# Fitting an antibody to a bacterial Ig-like domain

How can an antibody grip a surface where exposed nonpolar side chains lie beside a charged loop? This site on an Ig-like domain-containing protein from Enterobacteriaceae offers valines, a methionine and a phenylalanine on its strands, along with an aspartate and polar backbone groups. A binder must cover the greasy parts while compensating any polar groups it strips of water.

Target sequence: KRQVGRPYLAEEGTETVSVTGLTVAPASASVKVGATTTLTFTVKPDGASDKAISVHSTDPQTATVTLNGLVATVKGVKQGSVSIVGMTSDGDFVAVATVAVSAAG

Starting antibody Fv: VH: QVQLVQSGAEVKKPGSSVKVSCKASGGTSKYDMISWVRQAPGQGLEWMGGILLIIGLANYAQKFQGRVTITADESTSTAYMELSSLRSEDTAVYYCARLVYLSGKLYMGVWGKGTTVTVSS VL: QSVLTQPPSVSAAPGQKVTISCSGSSSNVGDYSISWYQQLPGTAPKLLIYDNNKRLSGIPDRFSGSKSGTSATLGITGLQTGDEADYYCGTKVSFRGKNGVFGGGTKLTVL

Predicted structure:
Amino acid sequence: KRQVGRPYLAEEGTETVSVTGLTVAPASASVKVGATTTLTFTVKPDGASDKAISVHSTDPQTATVTLNGLVATVKGVKQGSVSIVGMTSDGDFVAVATVAVSAAG
Amino acid sequence: QVQLVQSGAEVKKPGSSVKVSCKASGGTSKYDMISWVRQAPGQGLEWMGGILLIIGLANYAQKFQGRVTITADESTSTAYMELSSLRSEDTAVYYCARLVYLSGKLYMGVWGKGTTVTVSS
Amino acid sequence: QSVLTQPPSVSAAPGQKVTISCSGSSSNVGDYSISWYQQLPGTAPKLLIYDNNKRLSGIPDRFSGSKSGTSATLGITGLQTGDEADYYCGTKVSFRGKNGVFGGGTKLTVL
């Protein structure tokens, strides 16, 4: 059983591959109040050494976001529109998706 | 070609706040990021924080956390830096700079002319 | 926090070569990309060199950069009186707010 601290098989003393971009799909989405939708971020290149990102809602009172890997789950809170911003830890590359939140009924 | 136009000089009393503006004009991009750097008289450059202009996402140097607020007005392509609880050691020229991607990394490629803030009792 | 260290001043005659050092610490290892800025008297800084040794467009080739280990060097050949300025090394800027972006600066005097 492999212990955390070395979670993959790479040898120590590695060469790093820098992030060169970030994209998100879909670039626009809609969701109803109380429902969720997903946005998928793609870090370029596929072989980048550090693919970590962070995500942010520009207005969490309209829609909140959580992240699992590169998949963001957006929850509608209140009718309106927000941007969901992803940013790579390596290189600060940004991708932005627009989410429209519509009434539940 | 991007130009950065900063607001004029300010004279402030200790304990007050100052808000400096930085308007980006010319060929701006959706992902423009503005950094704030200060320079006290006879001293070096000190990075304060930055903002992703189009959506107002800001970050701050640890030293200024809690005293500086960086905001943006996307509709006018303007970033603002507000420094509170001013002290005499905050007397400095405050620069804004546009971050540019070069070789996949961010550098301060375009600079405003600076805004002199003088804090005196 | 870790600081990039530069000599406070250097001087050389017109036509000569000067080098300006920028010494980091082991905490700068993850930020191998060193930049160099020129600040002429009474003006804002200007980016000269990025990614250790790459000149920004329009910068004459008499300005050069290099990096070895935890030390970086700005070289200026064919010195002109107009090169008299303060020079700063810096790391790449992280939007996530790392401290210690700039060295302390070096005043170049052309005698």
């Amino acid at each position: 059983k492999r212990q955390v601290g070395r979670p993959y098989l790479a040898e120590e003393g590695t060469e790093t591959v820098s992030v060169t971009g970030l994209t998100v799909a879909p670039a626009s989405a809609s969701v109803k109040v109380g429902a969720t939708t997903t946005l998928t971020f793609t870090v370029k290149p596929d072989g980048a050494s550090d693919k970590a990102i962070s995500v942010h809602s520009t207005d969490p009172q309209t829609a909140t976001v959580t992240l699992n890997g590169l998949v963001a789950t957006v929850k509608g809170v209140k009718q309106g529109s927000v941007s969901i911003v992803g940013m790579t830890s390596d290189g600060d590359f940004v991708a932005v998706a627009t989410v429209a939140v519509s009434a539940a009924g | 070609q991007v130009q950065l136009v900063q607001s004029g000089a300010e004279v402030k009393k200790p304990g007050s706040s100052v808000k400096v503006s930085c308007k980006a004009s010319g060929g701006t991009s959706k992902y423009d990021m503005i950094s704030w750097v200060r320079q006290a008289p006879g001293q070096g450059l000190e990075w304060m924080g930055g903002i992703l202009l189009i959506i107002g996402l800001a970050n701050y140097a640890q030293k200024f956390q809690g005293r500086v607020t960086i905001t943006a007005d996307e509709s006018t392509s303007t970033a603002y830096m507000e420094l509170s609880s001013l002290r005499s050691e905050d007397t400095a020229v405050y620069y804004c700079a546009r971050l540019v991607y070069l070789s996949g990394k961010l550098y301060m490629g375009v600079w405003g002319k600076g805004t002199t803030v003088t804090v005196s009792s | 926090q870790s600081v990039l260290t530069q000599p406070p001043s250097v001087s050389a005659a017109p036509g000569q070569k000067v080098t300006i050092s920028c010494s980091g610490s082991s905490s700068n290892v993850g930020d191998y990309s060193i930049s160099w800025y020129q600040q002429l008297p009474g003006t804002a800084p200007k980016l000269l060199i990025y990614d250790n040794n790459k000149r920004l467009s329009g910068i004459p080739d008499r300005f050069s950069g290099s990096k070895s280990g935890t030390s970086a060097t700005l070289g200026i050949t064919g010195l002109q009186t107009g090169d008299e300025a303060d020079y700063y090394c810096g790391t790449k800027v992280s939007f996530r707010g790392k401290n210690g972006v700039f060295g302390g600066g070096t005043k170049l005097t052309v005698l």

All structures and binding effects here were computed, not measured, and experiments might disagree. Heavy- and light-chain residues carry the prefixes H: and L:, target residues carry none, and numbering is sequential along each chain.

At the start, H:Y31 and H:L52 lay against V94, H:I55 against T58 and V85, and H:L57 against H56. Both CDR3 loops converged on D92. Each candidate was compared with the template, meaning the best design up to that point.

## Candidate 1: L:R96→H

This CDR-L3 arginine formed a salt bridge with D92. Histidine was predicted to be tolerated, and the template stayed. The new ring hydrogen-bonded to D92 and rested on M87 and S89, while H:M33 gained contact with D92. These interactions may have compensated for the lost bridge.

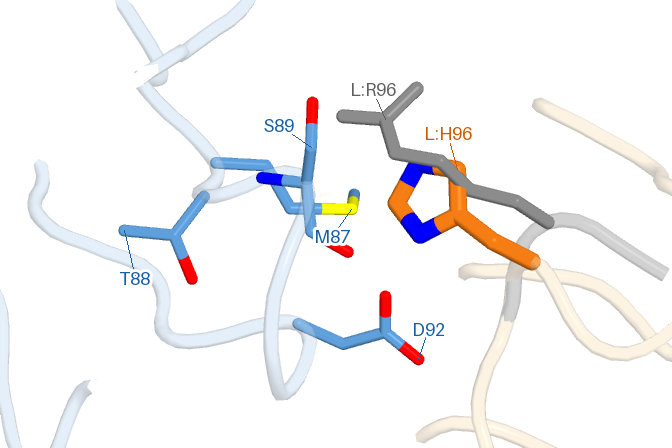
L:R96→H near M87, S89 and D92, with the old binder laid onto the new pose (old side chain gray, new orange, target residues blue). These views use one predicted model apiece and draw its polar contacts as dashes; only those that persist from model to model count as bonds in the text.

## Candidate 2: H:Y101→H

In CDR-H3, the tyrosine packed on F93 and hydrogen-bonded to the D92 backbone. Predicted affinity rose with histidine, and this became the template. The smaller ring kept the F93 contact but bonded to the G91 backbone instead, and H:M33 met D92. A compact polar ring probably fitted this turn more comfortably.

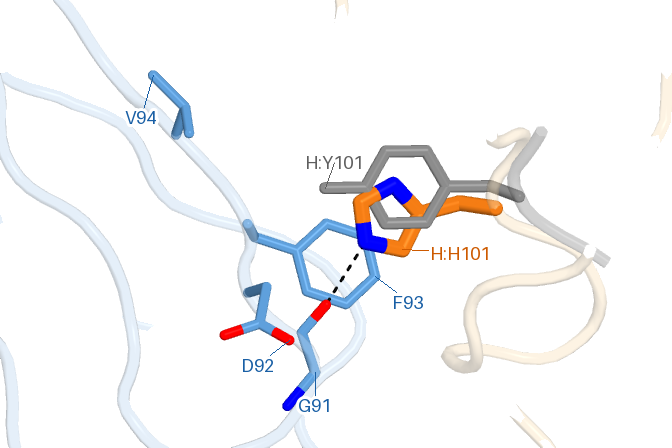
H:Y101→H beside G91, D92, F93 and V94.

## Candidate 3: L:R96→K

In the updated template, the arginine touched and hydrogen-bonded to S89. Lysine ranked about the same and was not kept. It bonded to S54 and lay on M87, apparently trading one serine partner for another of similar value.

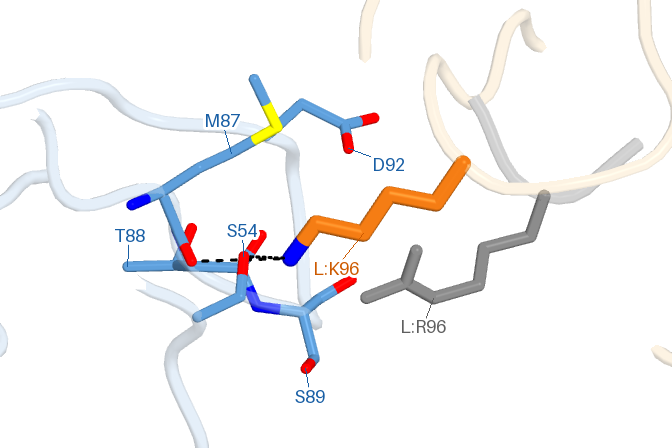
L:R96→K with S54, M87, S89 and D92.

## Candidate 4: L:F95→Y

This CDR-L3 phenylalanine rested on D92 and bonded to it through its own backbone. Adding a hydroxyl was predicted to be damaging, so phenylalanine stayed. Tyrosine preserved both interactions and reached M87; L:R96 also met M87, and L:S94 bonded to D92. However, H:I54 lost contact with V85. The larger, more polar ring may have disturbed packing elsewhere, though the local contacts did not explain the decline.

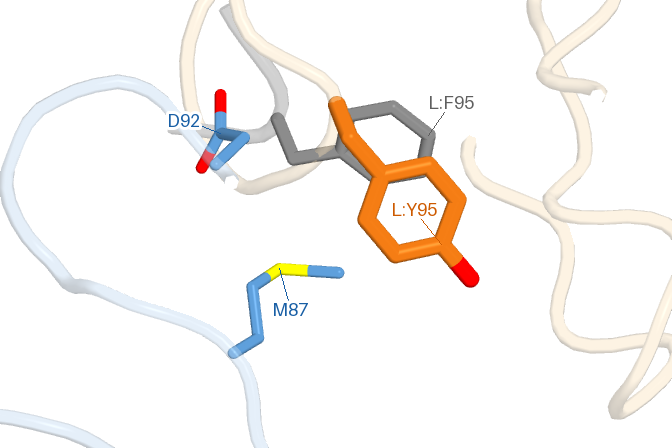
L:F95→Y next to M87 and D92.

## Candidate 5: H:L106→V

The CDR-H3 leucine packed against D92. With valine, predicted affinity fell, and the change was dropped. The shorter side chain only grazed G91 and D92, the pose shifted, and H:I54 left V85. Leucine's extra reach probably helped seat the loop.

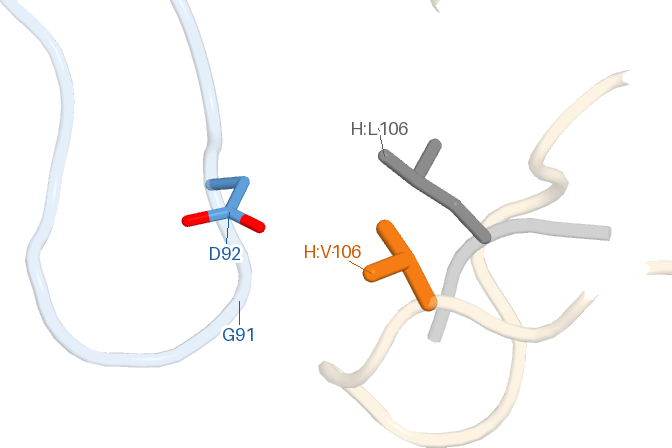
H:L106→V near G91 and D92.

## Candidate 6: H:G104→H

Lacking a side chain, this CDR-H3 glycine merely brushed V19, G91 and F93. Histidine was predicted to be advantageous and joined the template. In a shifted pose, its ring packed on S18, T20 and F93, and L:R96 gained contact with M87. The ring likely filled unused space, its partly polar character suiting a patch of hydroxyl and aromatic groups.

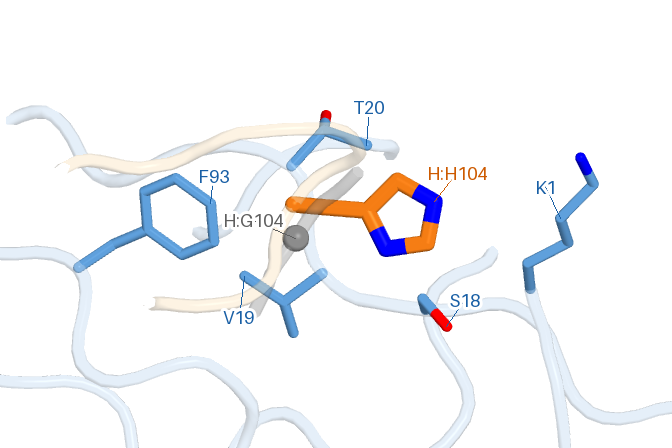
H:G104→H with S18, V19, T20 and F93.

## Candidate 7: H:L106→K

Here lysine replaced the leucine lying on D92. The candidate ranked far worse and was discarded. Lysine still packed on D92 and bonded to its backbone, but formed no salt bridge. The pose moved, bringing H:L57 onto H56 and taking H:Y31 off V96. Confining a charge without pairing it may have cost much more than the hydrogen bond returned.

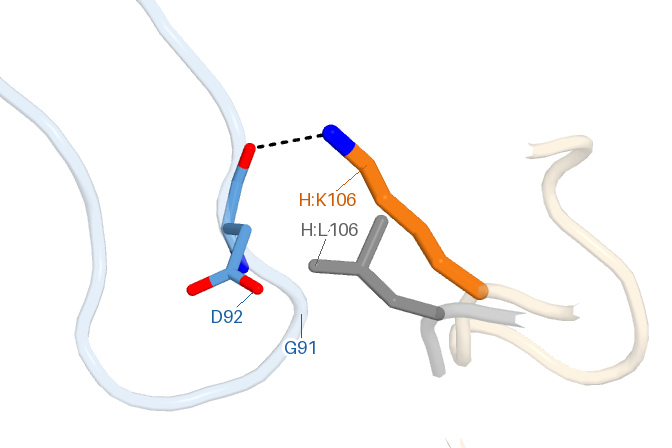
H:L106→K near G91 and D92.

## Candidate 8: H:Y31→G

The CDR-H1 tyrosine covered V94 and V96. Removing its side chain raised predicted affinity, and glycine was carried forward. Glycine itself scarcely reached V94, but H:I54 now packed on V96. The bulky ring may have been obstructing a better arrangement of its neighbours, or glycine may have let the loop relax.

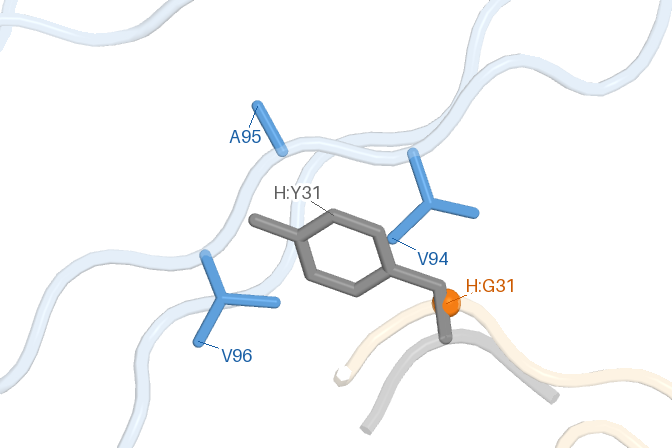
H:Y31→G opposite V94, A95 and V96.

## Candidate 9: H:M33→L

This CDR-H1 methionine lay against D92. Leucine left predicted affinity essentially unchanged, so methionine remained. The branched side chain only skimmed M87 and D92, the pose shifted, and H:H104 lost its packing on F93. Why these losses carried no evident cost was unclear from the contacts.

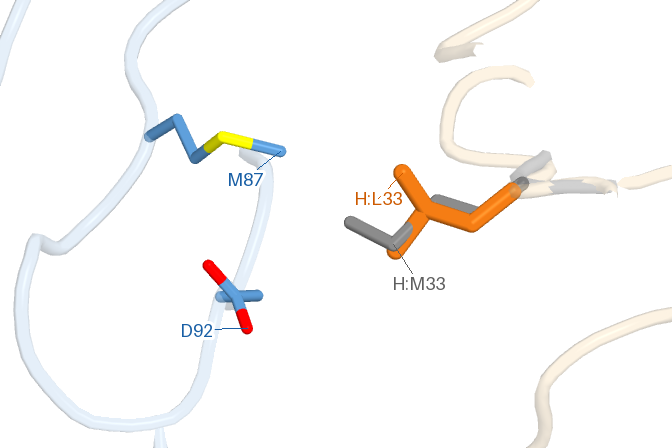
H:M33→L near M87 and D92, with the old binder laid onto the new pose.

## Candidate 10: L:F95→L

The phenylalanine now packed on both M87 and D92, with its backbone still bonded to D92. Leucine ranked better and entered the template. It retained the M87 contact and the backbone bond but no longer pressed on D92. Meanwhile, H:H101 gained a hydrogen bond to the D92 backbone, and L:S94 also bonded to D92.

The L:S94 bond had appeared with the unfavorable tyrosine too, so it was an insufficient explanation. A smaller nonpolar side chain probably covered M87 while leaving more room around the aspartate.

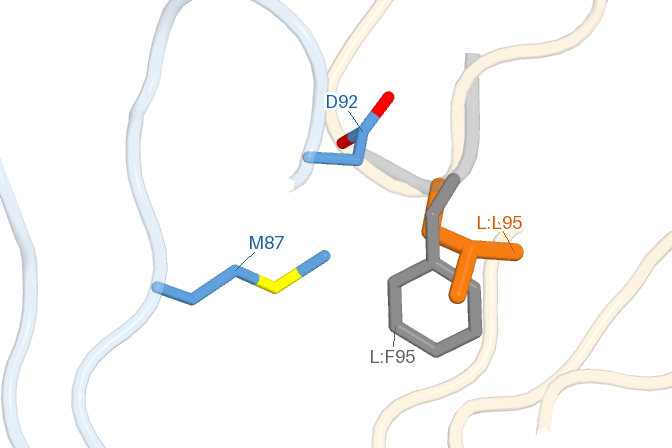
L:F95→L next to M87 and D92.

## Candidate 11: H:I54→T

In CDR-H2, the isoleucine spanned V85 and V96. Predicted affinity fell sharply with threonine, and isoleucine was retained. Threonine made only glancing contact with T58 and V85. Although both side chains are β-branched, threonine is shorter and polar, which likely left the two valines poorly covered.

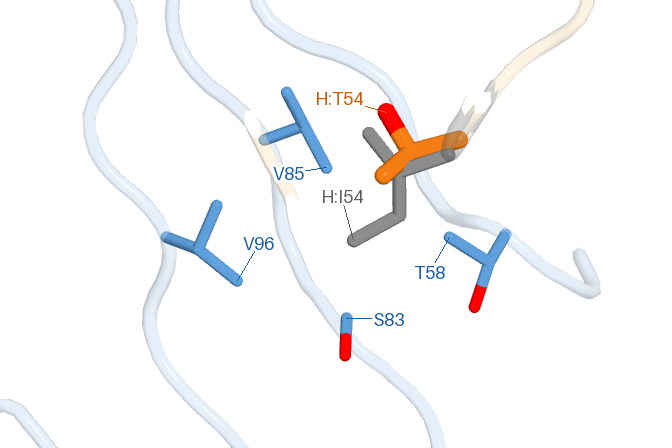
H:I54→T with T58, S83, V85 and V96.

## Candidate 12: L:N52→L

This CDR-L2 asparagine had no stable contact with the target. The change was predicted to be neutral and was not adopted. Leucine made no stable contact either, although H:L52, on the other chain, gained packing on M87. The position was probably too remote to matter much.

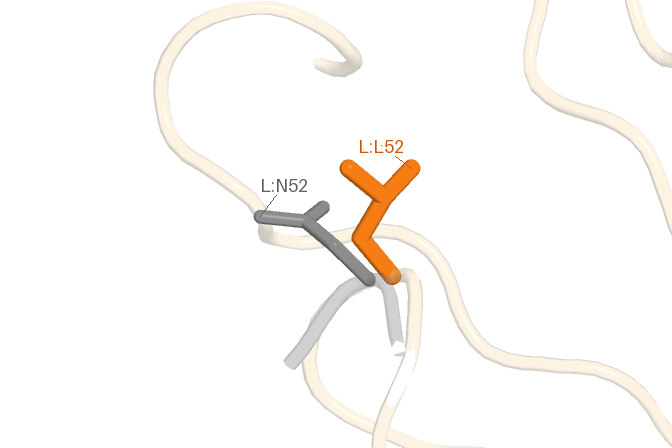
L:N52→L, with no target residue close enough to be drawn.

## Candidate 13: L:R96→K

Lysine was tried again in the current template, where arginine bonded to S54 and packed on M87. It was predicted to be tolerated, and arginine stayed. In a shifted pose, lysine kept both interactions, touched S89, bonded to the M87 backbone, and used its own backbone to bond to D92. The extra bonds brought no clear gain, perhaps because they only replaced bonds to water.

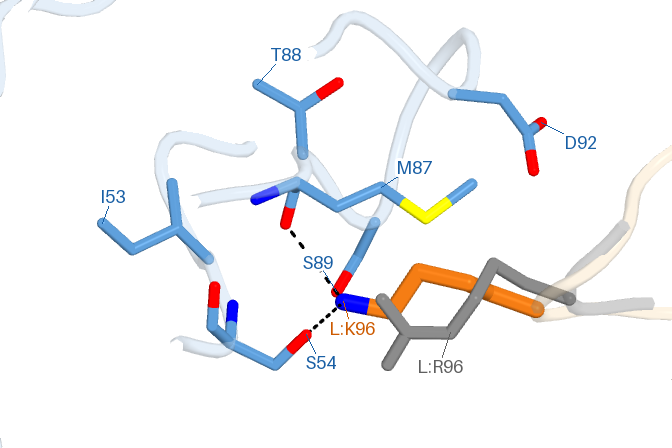
L:R96→K with S54, M87, S89 and D92.

## Candidate 14: L:R96→V

Valine removed the charge and most of the length of the arginine that reached S54 and M87. The ranking hardly moved, and neither did the template. Valine lost the S54 bond but packed on M87 and S89 and bonded to D92 through its backbone, while H:L52 met M87. Together with histidine and lysine, it suggested that positive charge was dispensable here.

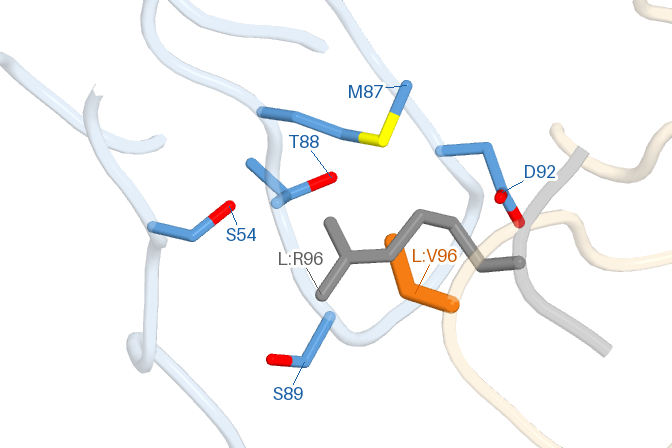
L:R96→V with S54, M87, S89 and D92.

## Candidate 15: H:L106→Q

Glutamine took the place of the leucine packed on D92. It was predicted to be damaging and was rejected. It made only faint contact with G91 and D92. Although L:R96 gained a salt bridge to D92, H:H101 lost its bond to that residue's backbone and L:L95 left M87. As with valine and lysine, the likely problem was losing leucine's combination of size, shape and nonpolar surface.

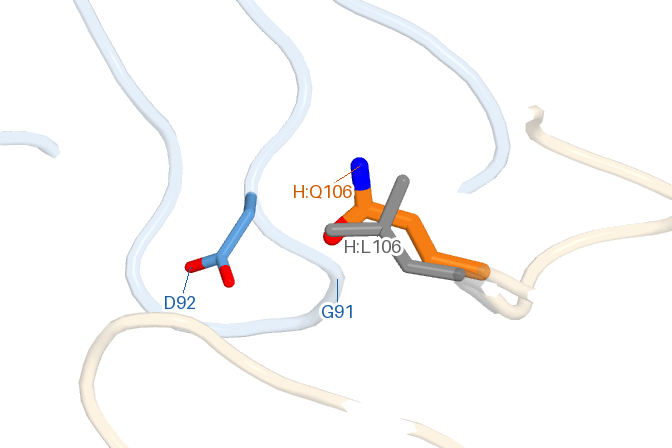
H:L106→Q near G91 and D92.

## The resulting design

The best design was candidate 10, carrying H:Y31→G + H:Y101→H + H:G104→H + L:F95→L. It ranked far better than the start, and its interface was predicted with confidence.

Final sequence: VH: QVQLVQSGAEVKKPGSSVKVSCKASGGTSKGDMISWVRQAPGQGLEWMGGILLIIGLANYAQKFQGRVTITADESTSTAYMELSSLRSEDTAVYYCARLVHLSHKLYMGVWGKGTTVTVSS VL: QSVLTQPPSVSAAPGQKVTISCSGSSSNVGDYSISWYQQLPGTAPKLLIYDNNKRLSGIPDRFSGSKSGTSATLGITGLQTGDEADYYCGTKVSLRGKNGVFGGGTKLTVL

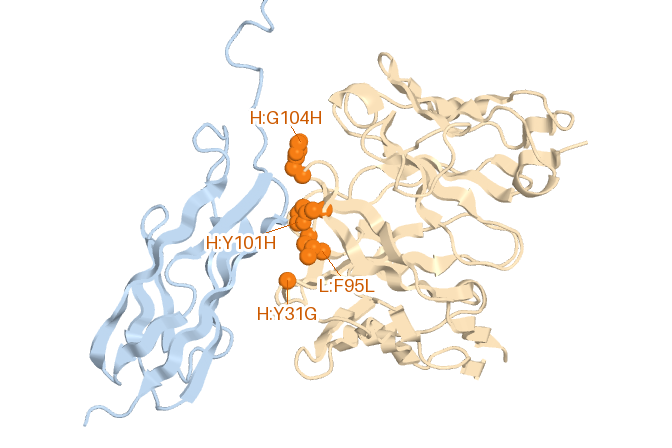
The whole final complex, with the target pale blue, the binder pale orange and side chains that differ from the start as orange spheres.

## What this target wants from a binder

The predictions favor nonpolar cover for the strand valines. H:I54 spanned V85 and V96, and a short polar replacement was very costly. Around it, H:I55 packed on H56 and V85, H:L52 on V94 and H:K30 on V96, though these positions were not varied. At H:31, glycine was preferred to a bulky tyrosine.

Near F93, the predictions favor compact polar rings: histidine at H:101 to reach the G91 and D92 backbone, and at H:104 to pack on T20 and F93. Around D92 and M87, they favor leucine at both H:106 and L:95, with hydrogen bonds to D92 from L:S94 and the L:95 backbone. H:33, L:52 and L:96 accepted the replacements tried without clear benefit.

The changes to avoid, by these predictions, are threonine at H:54, tyrosine at L:95, and shorter, polar or charged side chains at H:106. Fit around D92 appeared to matter more than placing a positive charge beside it.